# Antibody Fv substitutions at the interface with DinB

The target is the damage-inducible protein DinB from Hyphomicrobiales.

Target sequence: MDGIRHCRMFAAYNSWANGRLYDAAELLSDEEWERDVHAFFGSMCGTLNHILVADRIWMNRFTGTGETHRVLSDVPHPHFGDLRRERGALDDRIADWVDTLNEETLQGLFSYVPVTNPKEVTQQLAPALSHLFNHQTHHRGHAHMILSVLGHEPPSLDLIYFLRSNDGKGFI

Starting Fv, numbered sequentially along each chain: VH: EVQLVQSGAEVKKPGASVKVSCKASGYNETTTSAYWVRQAPGQGLEWIGEISPTTSSPNFNEKFKSRATLTVDTSTSTAYLELSSLRSEDTAVYYCARGMTLFYWGQGTLVTVSS VL: DIQMTQSPSSLSASVGDRVTITCKASQNIYRLPAWFQQKPGKAPKGLIRSALKLASGVPSRFSGSGSGTDFTLTISSLQPEDFATYYCQQGFSSPATFGQGTKVEIK

This is the structural model for those sequences.
């Protein structure tokens, strides 16, 4: 699988996986949503907001535009309905931006100025984009476990189930 | 236990501003949003707005957006509502609340606007 | 914005009556609303969290039910201390919003 097709697969997978996870989270009470279960970001609310925050930070770095954040533990959208709307919009933005990439740009460099360090950083785009996809999957794993801790059956988020679905079978 | 203590009653003239404080005591207050609600005499509860302590980004009821300012001082665990260009219709008890379920309420601050 | 509409706006009832207050959301909120009681001159007091948990010290005669957009607070046997105004509230989406209130009065 070439690099462009690989990135498109994971952008689509992220949309699919977020949709399934957010469907399950939508059924939580407001108390369960905010409950500190001592996860890495405390609660489901904290965990799903962290994924959004990190994605916004990276998309701002990749594109030079868009909303960003100064603190990784920010909770910009404490109300579930607001967060779901923002997650959907961001998933669309990531997919649309990935569709603009070609092999030359994917194998190239990008530069940004980190919030915590004013010195410009230049790095390879492909590994950084891979980090974005990997980080989403990592923290969706935390959210998946939080559902179990709260006593709910979590949905499958396995990539292979996406690839077998109508949304993903075009990638195999 | 979480406890919310608000500043004392205020009497103001039309056109003035008022600033109500809400000090939280309790371990979890630095991360939960502060909500502001008012109740005019004989009326129901009216949501003014909310502010997240982590982003300091407020959300307002559109009715108040041009006149209200919400701030949080995380070092003192104190939230503030400032309402400017006061009118007699702004006479109300102003409450702060914490948490999405609004389970913790302050005692209320009576603001009287009279000419 | 999600509007919360309560009915009735007031009701008269006797001690021992079963009282039902309804709350309708303008769209699906996917969870139960919170319910609050307010007595004159007092701050609102939480009765039922959106997790169907009664607040500490709330009698078991209070219960919440419903789904989707239609929700109910029930007082199974009204007591003298239950004459108050009751509010529903949603926190699914900002702005958080309240119903207009239901005043429960002595018949």
């Amino acid at each position: 699988m070439d690099g462009i097709r690989h990135c498109r697969m994971f952008a689509a997978y992220n949309s699919w996986a977020n949709g399934r996870l957010y469907d399950a989270a939508e059924l939580l009470s407001d108390e369960e949503w905010e409950r500190d279960v001592h996860a890495f970001f405390g609660s489901m609310c904290g965990t799903l907001n962290h994924i959004l925050v990190a994605d916004r930070i990276w998309m701002n770095r990749f594109t030079g535009t868009g909303e960003t954040h100064r603190v990784l533990s920010d909770v910009p959208h404490p109300h579930f309905g607001d967060l779901r709307r923002e997650r959907g919009a961001l998933d669309d933005r990531i997919a649309d931006w990935v569709d603009t990439l070609n092999e030359e740009t994917l194998q190239g460099l990008f530069s940004y100025v980190p919030v915590t360090n004013p010195k410009e950083v230049t790095q390879q785009l492909a590994p950084a984009l891979s980090h974005l996809f990997n980080h989403q999957t990592h923290h969706r794993g935390h959210a998946h476990m939080i559902l179990s801790v709260l006593g709910h059956e979590p949905p499958s988020l396995d990539l292979i189930y996406f690839l077998r679905s109508n949304d993903g079978k075009g990638f195999i | 236990e979480v406890q919310l203590v608000q500043s004392g009653a205020e009497v103001k003239k039309p056109g003035a501003s008022v600033k109500v404080s809400c000090k939280a005591s309790g371990y979890n207050e630095t991360t939960t949003s502060a909500y502001w609600v008012r109740q005019a005499p004989g009326q129901g509860l009216e949501w003014i707005g909310e502010i997240s302590p982590t982003t300091s980004s407020p959300n307002f009821n559109e009715k108040f957006k041009s006149r209200a300012t919400l701030t949080v001082d995380t070092s003192t665990s104190t939230a503030y509502l400032e309402l400017s260009s006061l009118r007699s219709e702004d006479t109300a008890v102003y409450y702060c609340a914490r948490g999405m379920t609004l389970f913790y309420w302050g005692q209320g601050t009576l603001v009287t606007v009279s000419s | 914005d999600i509007q919360m509409t309560q009915s009735p706006s007031s009701l008269s009832a006797s001690v021992g009556d079963r009282v039902t207050i309804t709350c309708k959301a303008s769209q699906n909120i996917y969870r139960l609303p919170a319910w609050f009681q307010q007595k004159p001159g007092k701050a609102p007091k939480g009765l039922i969290r959106s997790a169907l948990k009664l607040a500490s010290g709330v009698p078991s005669r209070f219960s919440g039910s419903g789904s989707g957009t239609d929700f109910t607070l029930t007082i199974s046997s009204l007591q003298p201390e239950d004459f108050a105004t009751y509010y529903c509230q949603q926190g699914f989406s900002s702005p958080a919003t309240f119903g207009q209130g239901t005043k429960v009065e002595i018949k």

All structures and binding effects described here are computed predictions, not measurements.

## The region around target Pro78 and His79

The first mutant is heavy Tyr35Leu/Glu50Lys. Tyr35 (CDR-H1) rests against target His79, and Glu50 (CDR-H2) hydrogen-bonds to it. The variant is predicted to lose much of its affinity. No reliable complex emerges, perhaps because lysine cannot accept a hydrogen bond as glutamate can, although the substitutions are not separated.

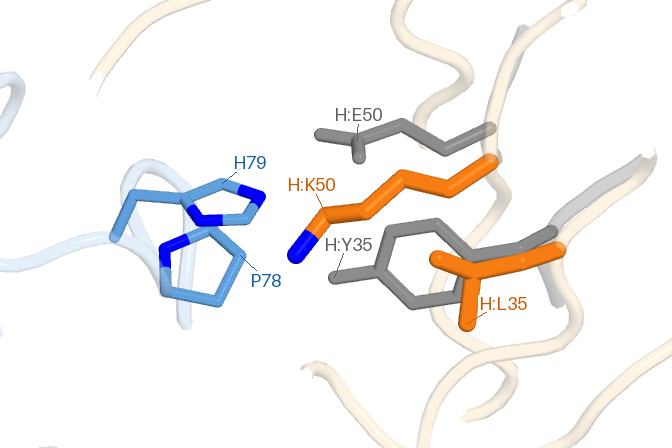
Heavy Tyr35Leu/Glu50Lys near target Pro78 and His79, with old side chains gray, new ones orange and target residues blue. The close-ups each come from a single predicted structure, whose polar contacts are dashed; some don't hold up in repeat predictions, and the text doesn't count them.

Heavy Tyr35Gln/Ser52Phe/Thr101Asn replaces the same tyrosine, along with Ser52 (CDR-H2) and Thr101 (CDR-H3), which graze target Val75 and Asp30, respectively. Modelled against the target, it shows essentially unchanged affinity. Phe52 packs against target Val75 and Pro78, but the other two hold no stable contact, and some packing on target Asp30 and Trp33 disappears. Gains and losses may cancel.

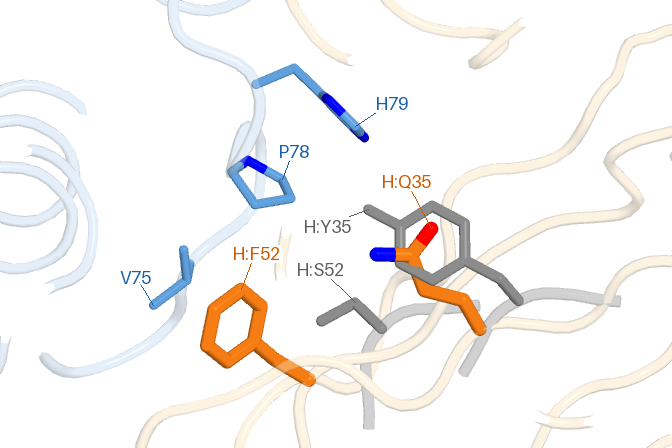
Heavy Ser52Phe and Tyr35Gln with target Val75, Pro78 and His79.

Heavy Ser52Trp/light Phe92Tyr alters that serine and a CDR-L3 ring lying on target Phe80 and Gly81, with a backbone hydrogen bond to the latter. Bearing these substitutions, the binder is expected to bind more strongly, and it becomes the template. Trp52 covers the nonpolar target Val75 and Pro78, while Tyr92 keeps the old contacts and adds packing and a hydrogen bond to target Glu26. Either could explain the gain.

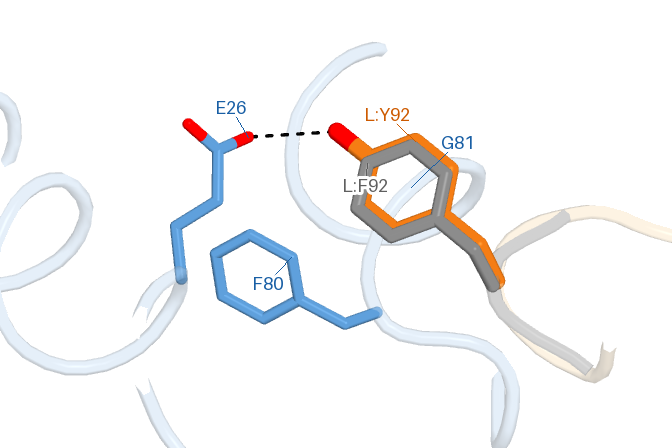
Light Phe92Tyr with target Glu26, Phe80 and Gly81.

In heavy Pro53Val/Thr55Asn, both in CDR-H2, the proline has no lasting target contact and the threonine skims target Asp74 and Val75. The prediction is no gain and no loss, so the template stays. Val53 remains uninvolved and Asn55 only brushes target Asp74, suggesting that both are peripheral.

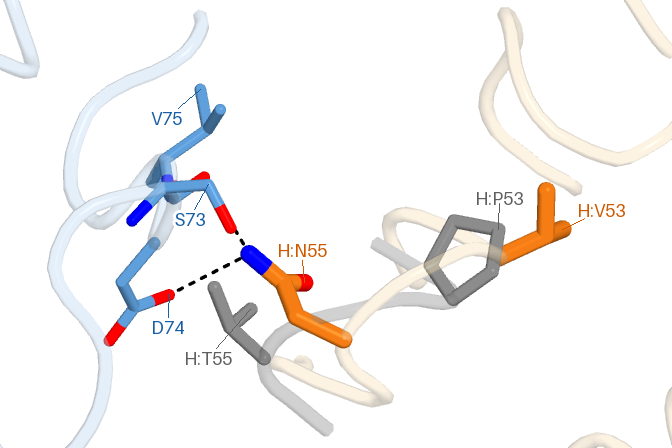
Heavy Pro53Val/Thr55Asn near target Ser73, Asp74 and Val75.

Heavy Thr54Gln/Thr101Ile/light Gly91Ala comes next. Thr54 (CDR-H2) lightly meets the target loop around Ser73, Thr101 now packs on target Asp30 and hydrogen-bonds to Glu34, and the Gly91 backbone (CDR-L3) bonds to target His79. The variant is predicted to keep the template's affinity and is not adopted. Gln54 grazes target Val71 and Ala91 retains the backbone bond. Ile101 trades its hydrogen bond for packing on target Glu31, possibly an even exchange.

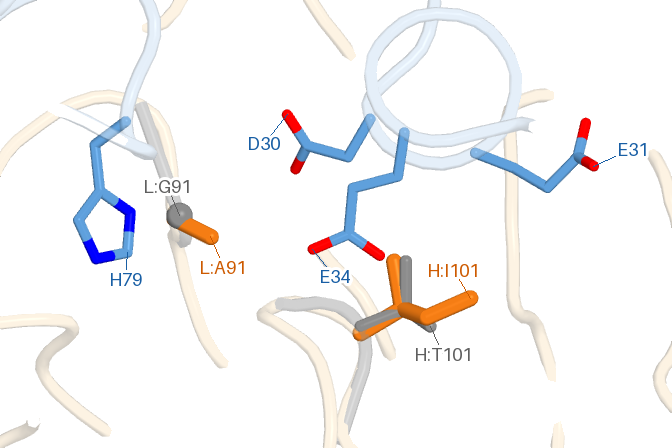
Heavy Thr101Ile and light Gly91Ala with target Asp30, Glu31, Glu34 and His79.

## The acidic surface from target Glu26 to Glu34

Heavy Gly99Ala/light Tyr30Arg changes a CDR-H3 glycine just reaching target Glu34 and a CDR-L1 tyrosine lying against target Glu26. Modelling indicates a large loss in affinity, with no dependable binding mode. Arginine looks complementary to glutamate, but the flat ring may matter more, or the added methyl may distort CDR-H3.

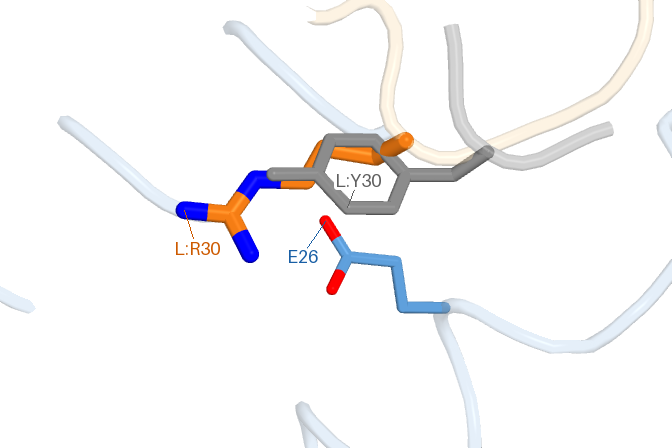
Light Tyr30Arg beside target Glu26.

Heavy Thr101Asp/light Arg31Leu replaces the threonine facing target Asp30 and Glu34, and a CDR-L1 arginine that forms a salt bridge with target Asp30 and a hydrogen bond to the Glu26 backbone. The binder is expected to bind far less strongly. No convincing complex forms. Leucine can make neither polar interaction, and aspartate probably adds repulsion on an acidic surface.

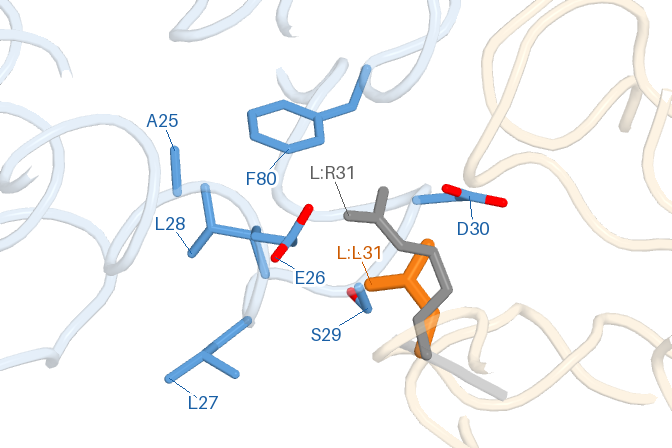
Light Arg31Leu beside target residues Ala25 to Asp30 and Phe80.

In heavy Ser33Trp/Met100Gln, Ser33 (CDR-H1) starts out grazing target Pro78. Met100 (CDR-H3) packs on target Asp30, Glu34, Pro78 and His79 and makes a backbone hydrogen bond with Glu34. Computed binding is about level, and the template stands. Trp33 lies against target Glu34 and Pro78 and heavy Thr55 gains target Val71, whereas Gln100 keeps only glancing contacts. The new packing may offset what methionine provided.

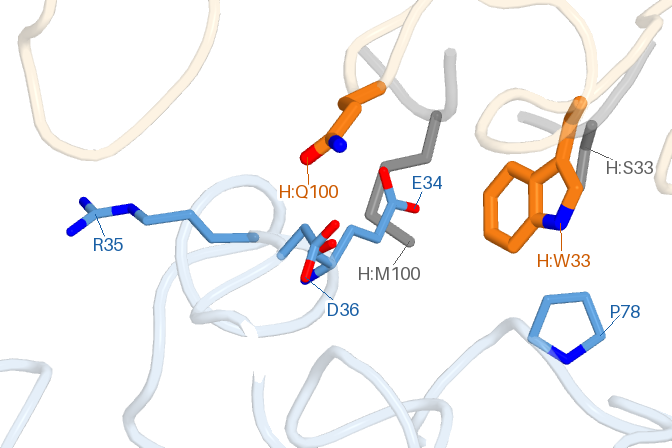
Heavy Ser33Trp/Met100Gln with target Glu34, Arg35, Asp36 and Pro78.

Light Ser50Val/Tyr92Leu exchanges a CDR-L2 serine on the fringe of target Ser29 and Glu31, and the tyrosine spanning target Glu26, Phe80 and Gly81. The variant is predicted to lose affinity sharply. Its placement is unresolved. Leucine lacks both ring and hydroxyl, a plausible cause, although valine could also crowd the polar edge.

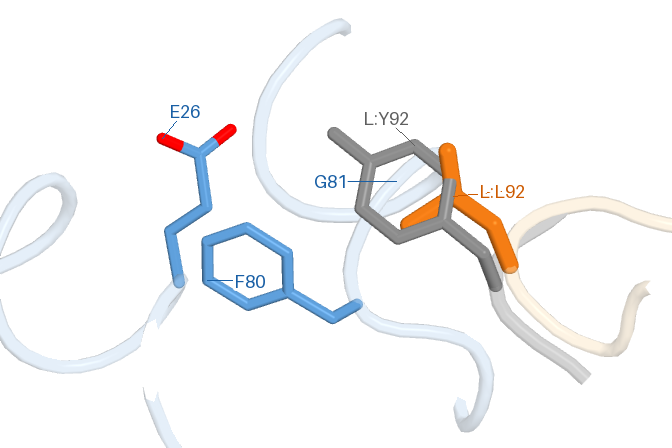
Light Tyr92Leu with target Glu26, Phe80 and Gly81.

Heavy Glu50Leu/Thr101Lys/light Arg31Leu removes the hydrogen-bond partners of target His79 and Glu34 and the salt-bridge partner of target Asp30. Against the target, computed affinity falls steeply. No trustworthy complex results, so a lysine near the acidic surface apparently cannot make up for the missing polar anchors.

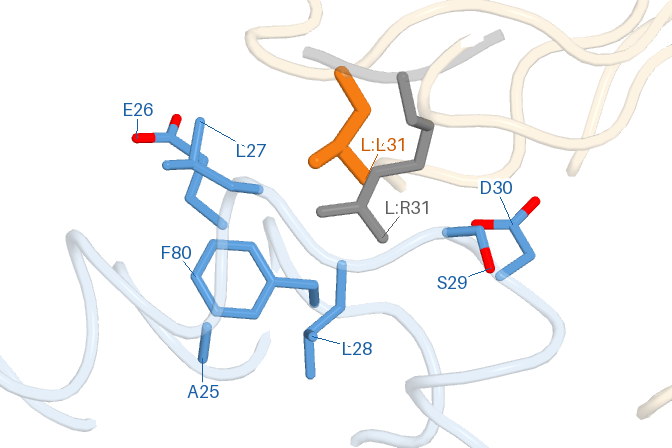
Light Arg31Leu with target residues Ala25 to Asp30 and Phe80.

## CDR-L3 and neighboring positions

Light Tyr92Phe/Ser94Arg removes the hydroxyl near target Glu26 and a CDR-L3 serine that hydrogen-bonds to target Asp82, including through the backbone. With these substitutions, expected binding is much weaker. The complex is not reliably modelled. Since the starting design accommodates Phe92, suspicion falls on Arg94, which may be too long despite its complementary charge.

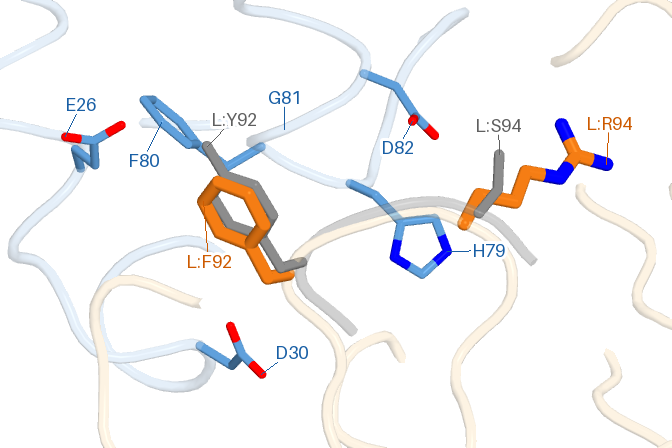
Light Tyr92Phe/Ser94Arg near target Glu26, Asp30 and His79 to Asp82.

Light Lys53Ile/Gly91Tyr alters a CDR-L2 lysine, paired with target Glu31 but also close to Arg35, and the glycine bonded to target His79. This variant is dropped, being predicted to bind far worse. No well-defined complex appears. Losing the salt bridge may be responsible, but this pair cannot separate that from the effect of the added ring.

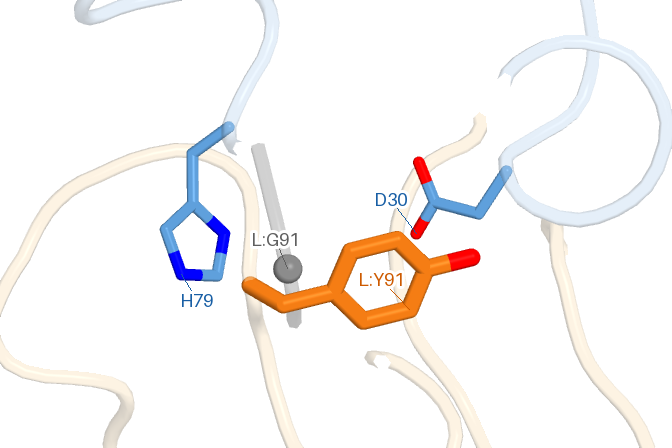
Light Gly91Tyr near target Asp30 and His79.

Heavy Glu50His/light Arg31Val again replaces the partners of target His79 and Asp30. The variant is expected to lose a great deal of affinity. It finds no settled position, probably because valine cannot form the salt bridge, histidine is a poor stand-in for the carboxylate, or both.

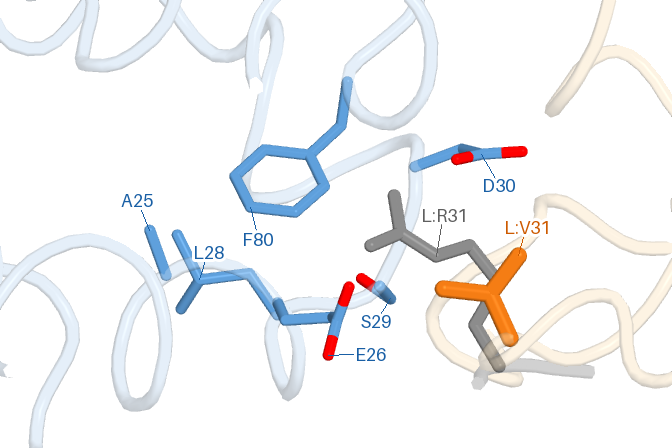
Light Arg31Val near target Glu26, Leu28, Asp30 and Phe80.

Light Arg49Ser/Ser94Asn changes a framework arginine that forms a salt bridge with target Glu34, and the serine bonded to target Asp82. The modelled result is a severe loss in affinity, without a credible complex. Asparagine may fit poorly where serine sits, or the much shorter Ser49 may leave a gap.

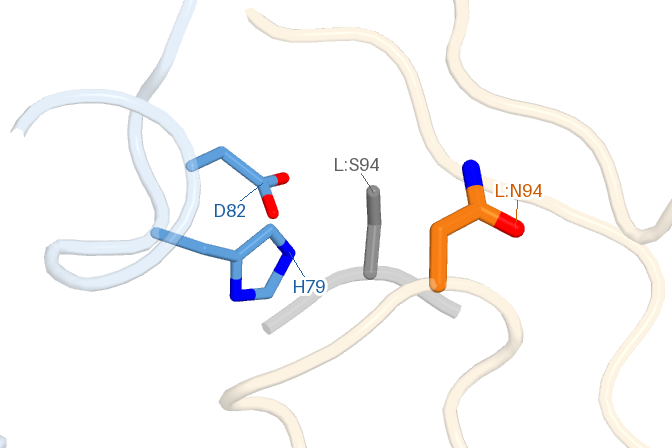
Light Ser94Asn with target His79 and Asp82.

Heavy Thr101Ser/light Arg49Gln/Gly91Tyr alters both of those partners of target Glu34, threonine and arginine, and the glycine at target His79. So substituted, the binder is predicted to bind more strongly and becomes the template. Tyr91 keeps the backbone bond and packs on target Asp30 and His79, plausibly filling space that glycine leaves empty. Gln49 meets target Glu31, and Ser101 makes only light contact. Light Ser93 gains a hydrogen bond to target Asp82, and light Lys53 no longer lies near target Arg35. Thus Tyr91 can be accommodated and the Arg49 salt bridge is dispensable here, which points toward Lys53Ile and Ser94Asn in the earlier losses.

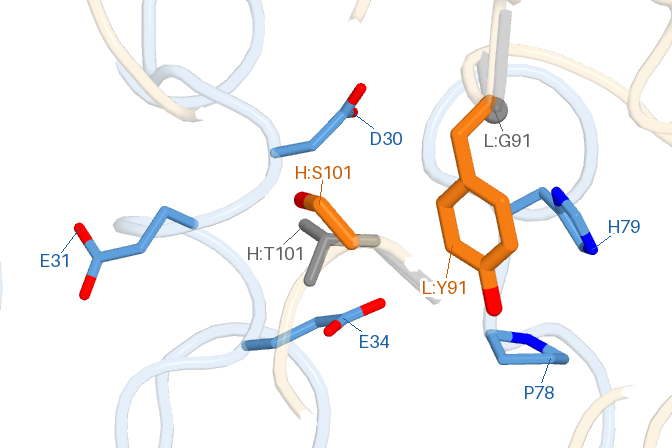
Light Gly91Tyr and heavy Thr101Ser with target Asp30, Glu31, Glu34, Pro78 and His79.

## CDR-H1 and CDR-H3

Heavy Thr31His/Ser33Trp changes two CDR-H1 residues that have no steady target contact in this template. The variant is kept as the new template, with better predicted binding. Trp33 packs on target Val75 and Pro78, His31 stays uninvolved, and light Gln49 loses its contact with target Glu31. Burial of the nonpolar patch by tryptophan is the likelier explanation, though it is not tested alone.

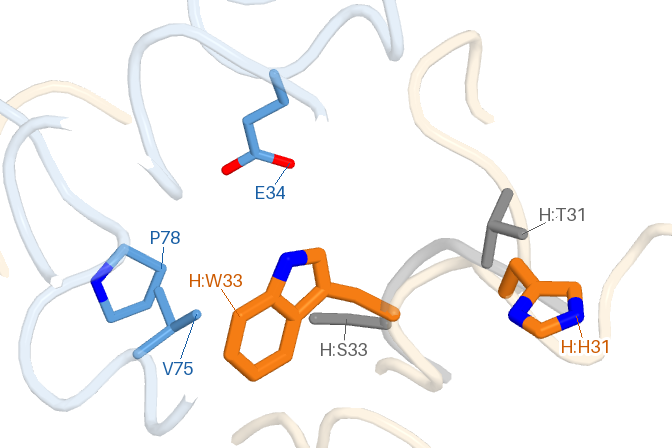
Heavy Thr31His/Ser33Trp near target Glu34, Val75 and Pro78.

Heavy Met100Gln/light Pro33Val replaces the methionine, now resting on target Glu34, and a CDR-L1 proline with no stable target contact. The variant is predicted to lose affinity heavily and is set aside. The Fv docks differently, with Gln100 hydrogen-bonding to target Asp30 and the Phe80 backbone, while Val33 makes no lasting contact. Because Gln100 is tolerated in an earlier mutant, losing the proline may reshape CDR-L1, although the template also differs.

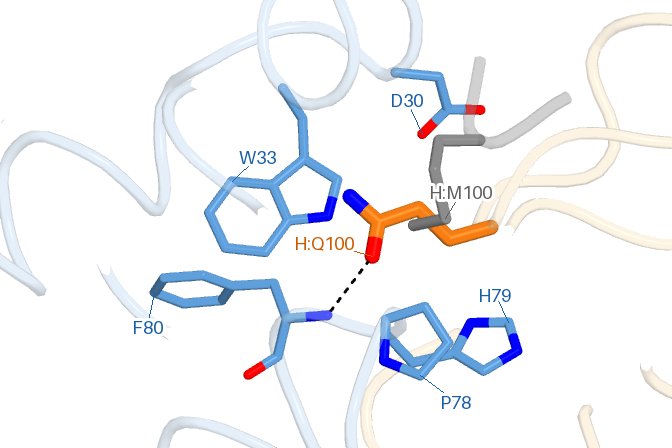
Heavy Met100Gln with target Asp30, Trp33, Pro78, His79 and Phe80.

## The overall interface

The best design carries heavy Thr31His/Ser33Trp/Ser52Trp/Thr101Ser and light Arg49Gln/Gly91Tyr/Phe92Tyr. Its complex is confidently modelled, and its predicted binding is far better than that of the starting Fv.

Final sequence: VH: EVQLVQSGAEVKKPGASVKVSCKASGYNETHTWAYWVRQAPGQGLEWIGEIWPTTSSPNFNEKFKSRATLTVDTSTSTAYLELSSLRSEDTAVYYCARGMSLFYWGQGTLVTVSS VL: DIQMTQSPSSLSASVGDRVTITCKASQNIYRLPAWFQQKPGKAPKGLIQSALKLASGVPSRFSGSGSGTDFTLTISSLQPEDFATYYCQQYYSSPATFGQGTKVEIK

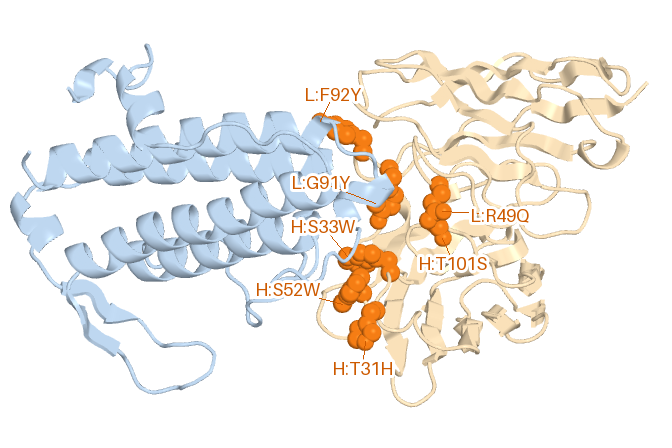
The final complex, with the target pale blue, the binder pale orange and substituted side chains as orange spheres.

The predictions favor a polar core surrounded by aromatic packing. The core is heavy Glu50 at target His79, light Arg31 at target Asp30 and the Glu26 backbone, and light Ser93 and Ser94 at target Asp82, with Ser93 also reaching target Arg85. Around it, the models favor tyrosines at light 30, 91 and 92, covering target Glu26, Asp30 and His79 to Gly81. Tryptophan at heavy 33 suits target Val75 and Pro78, with heavy Asn59 also on Pro78 and heavy Met100 on target Glu34. Heavy Trp52 is retained but is not among the final contacts.

Heavy 53 to 55 tolerate the substitutions tried, and heavy 101 accepts several uncharged residues. The predictions argue against replacing heavy Glu50 or light Arg31, Lys53 or Pro33, enlarging light Ser94, or removing the rings at light 30 and 92, although each warning rests on combined substitutions. Although this surface is acidic, every mutant introducing lysine or arginine is predicted to bind far worse, so fit appears to matter more than added positive charge.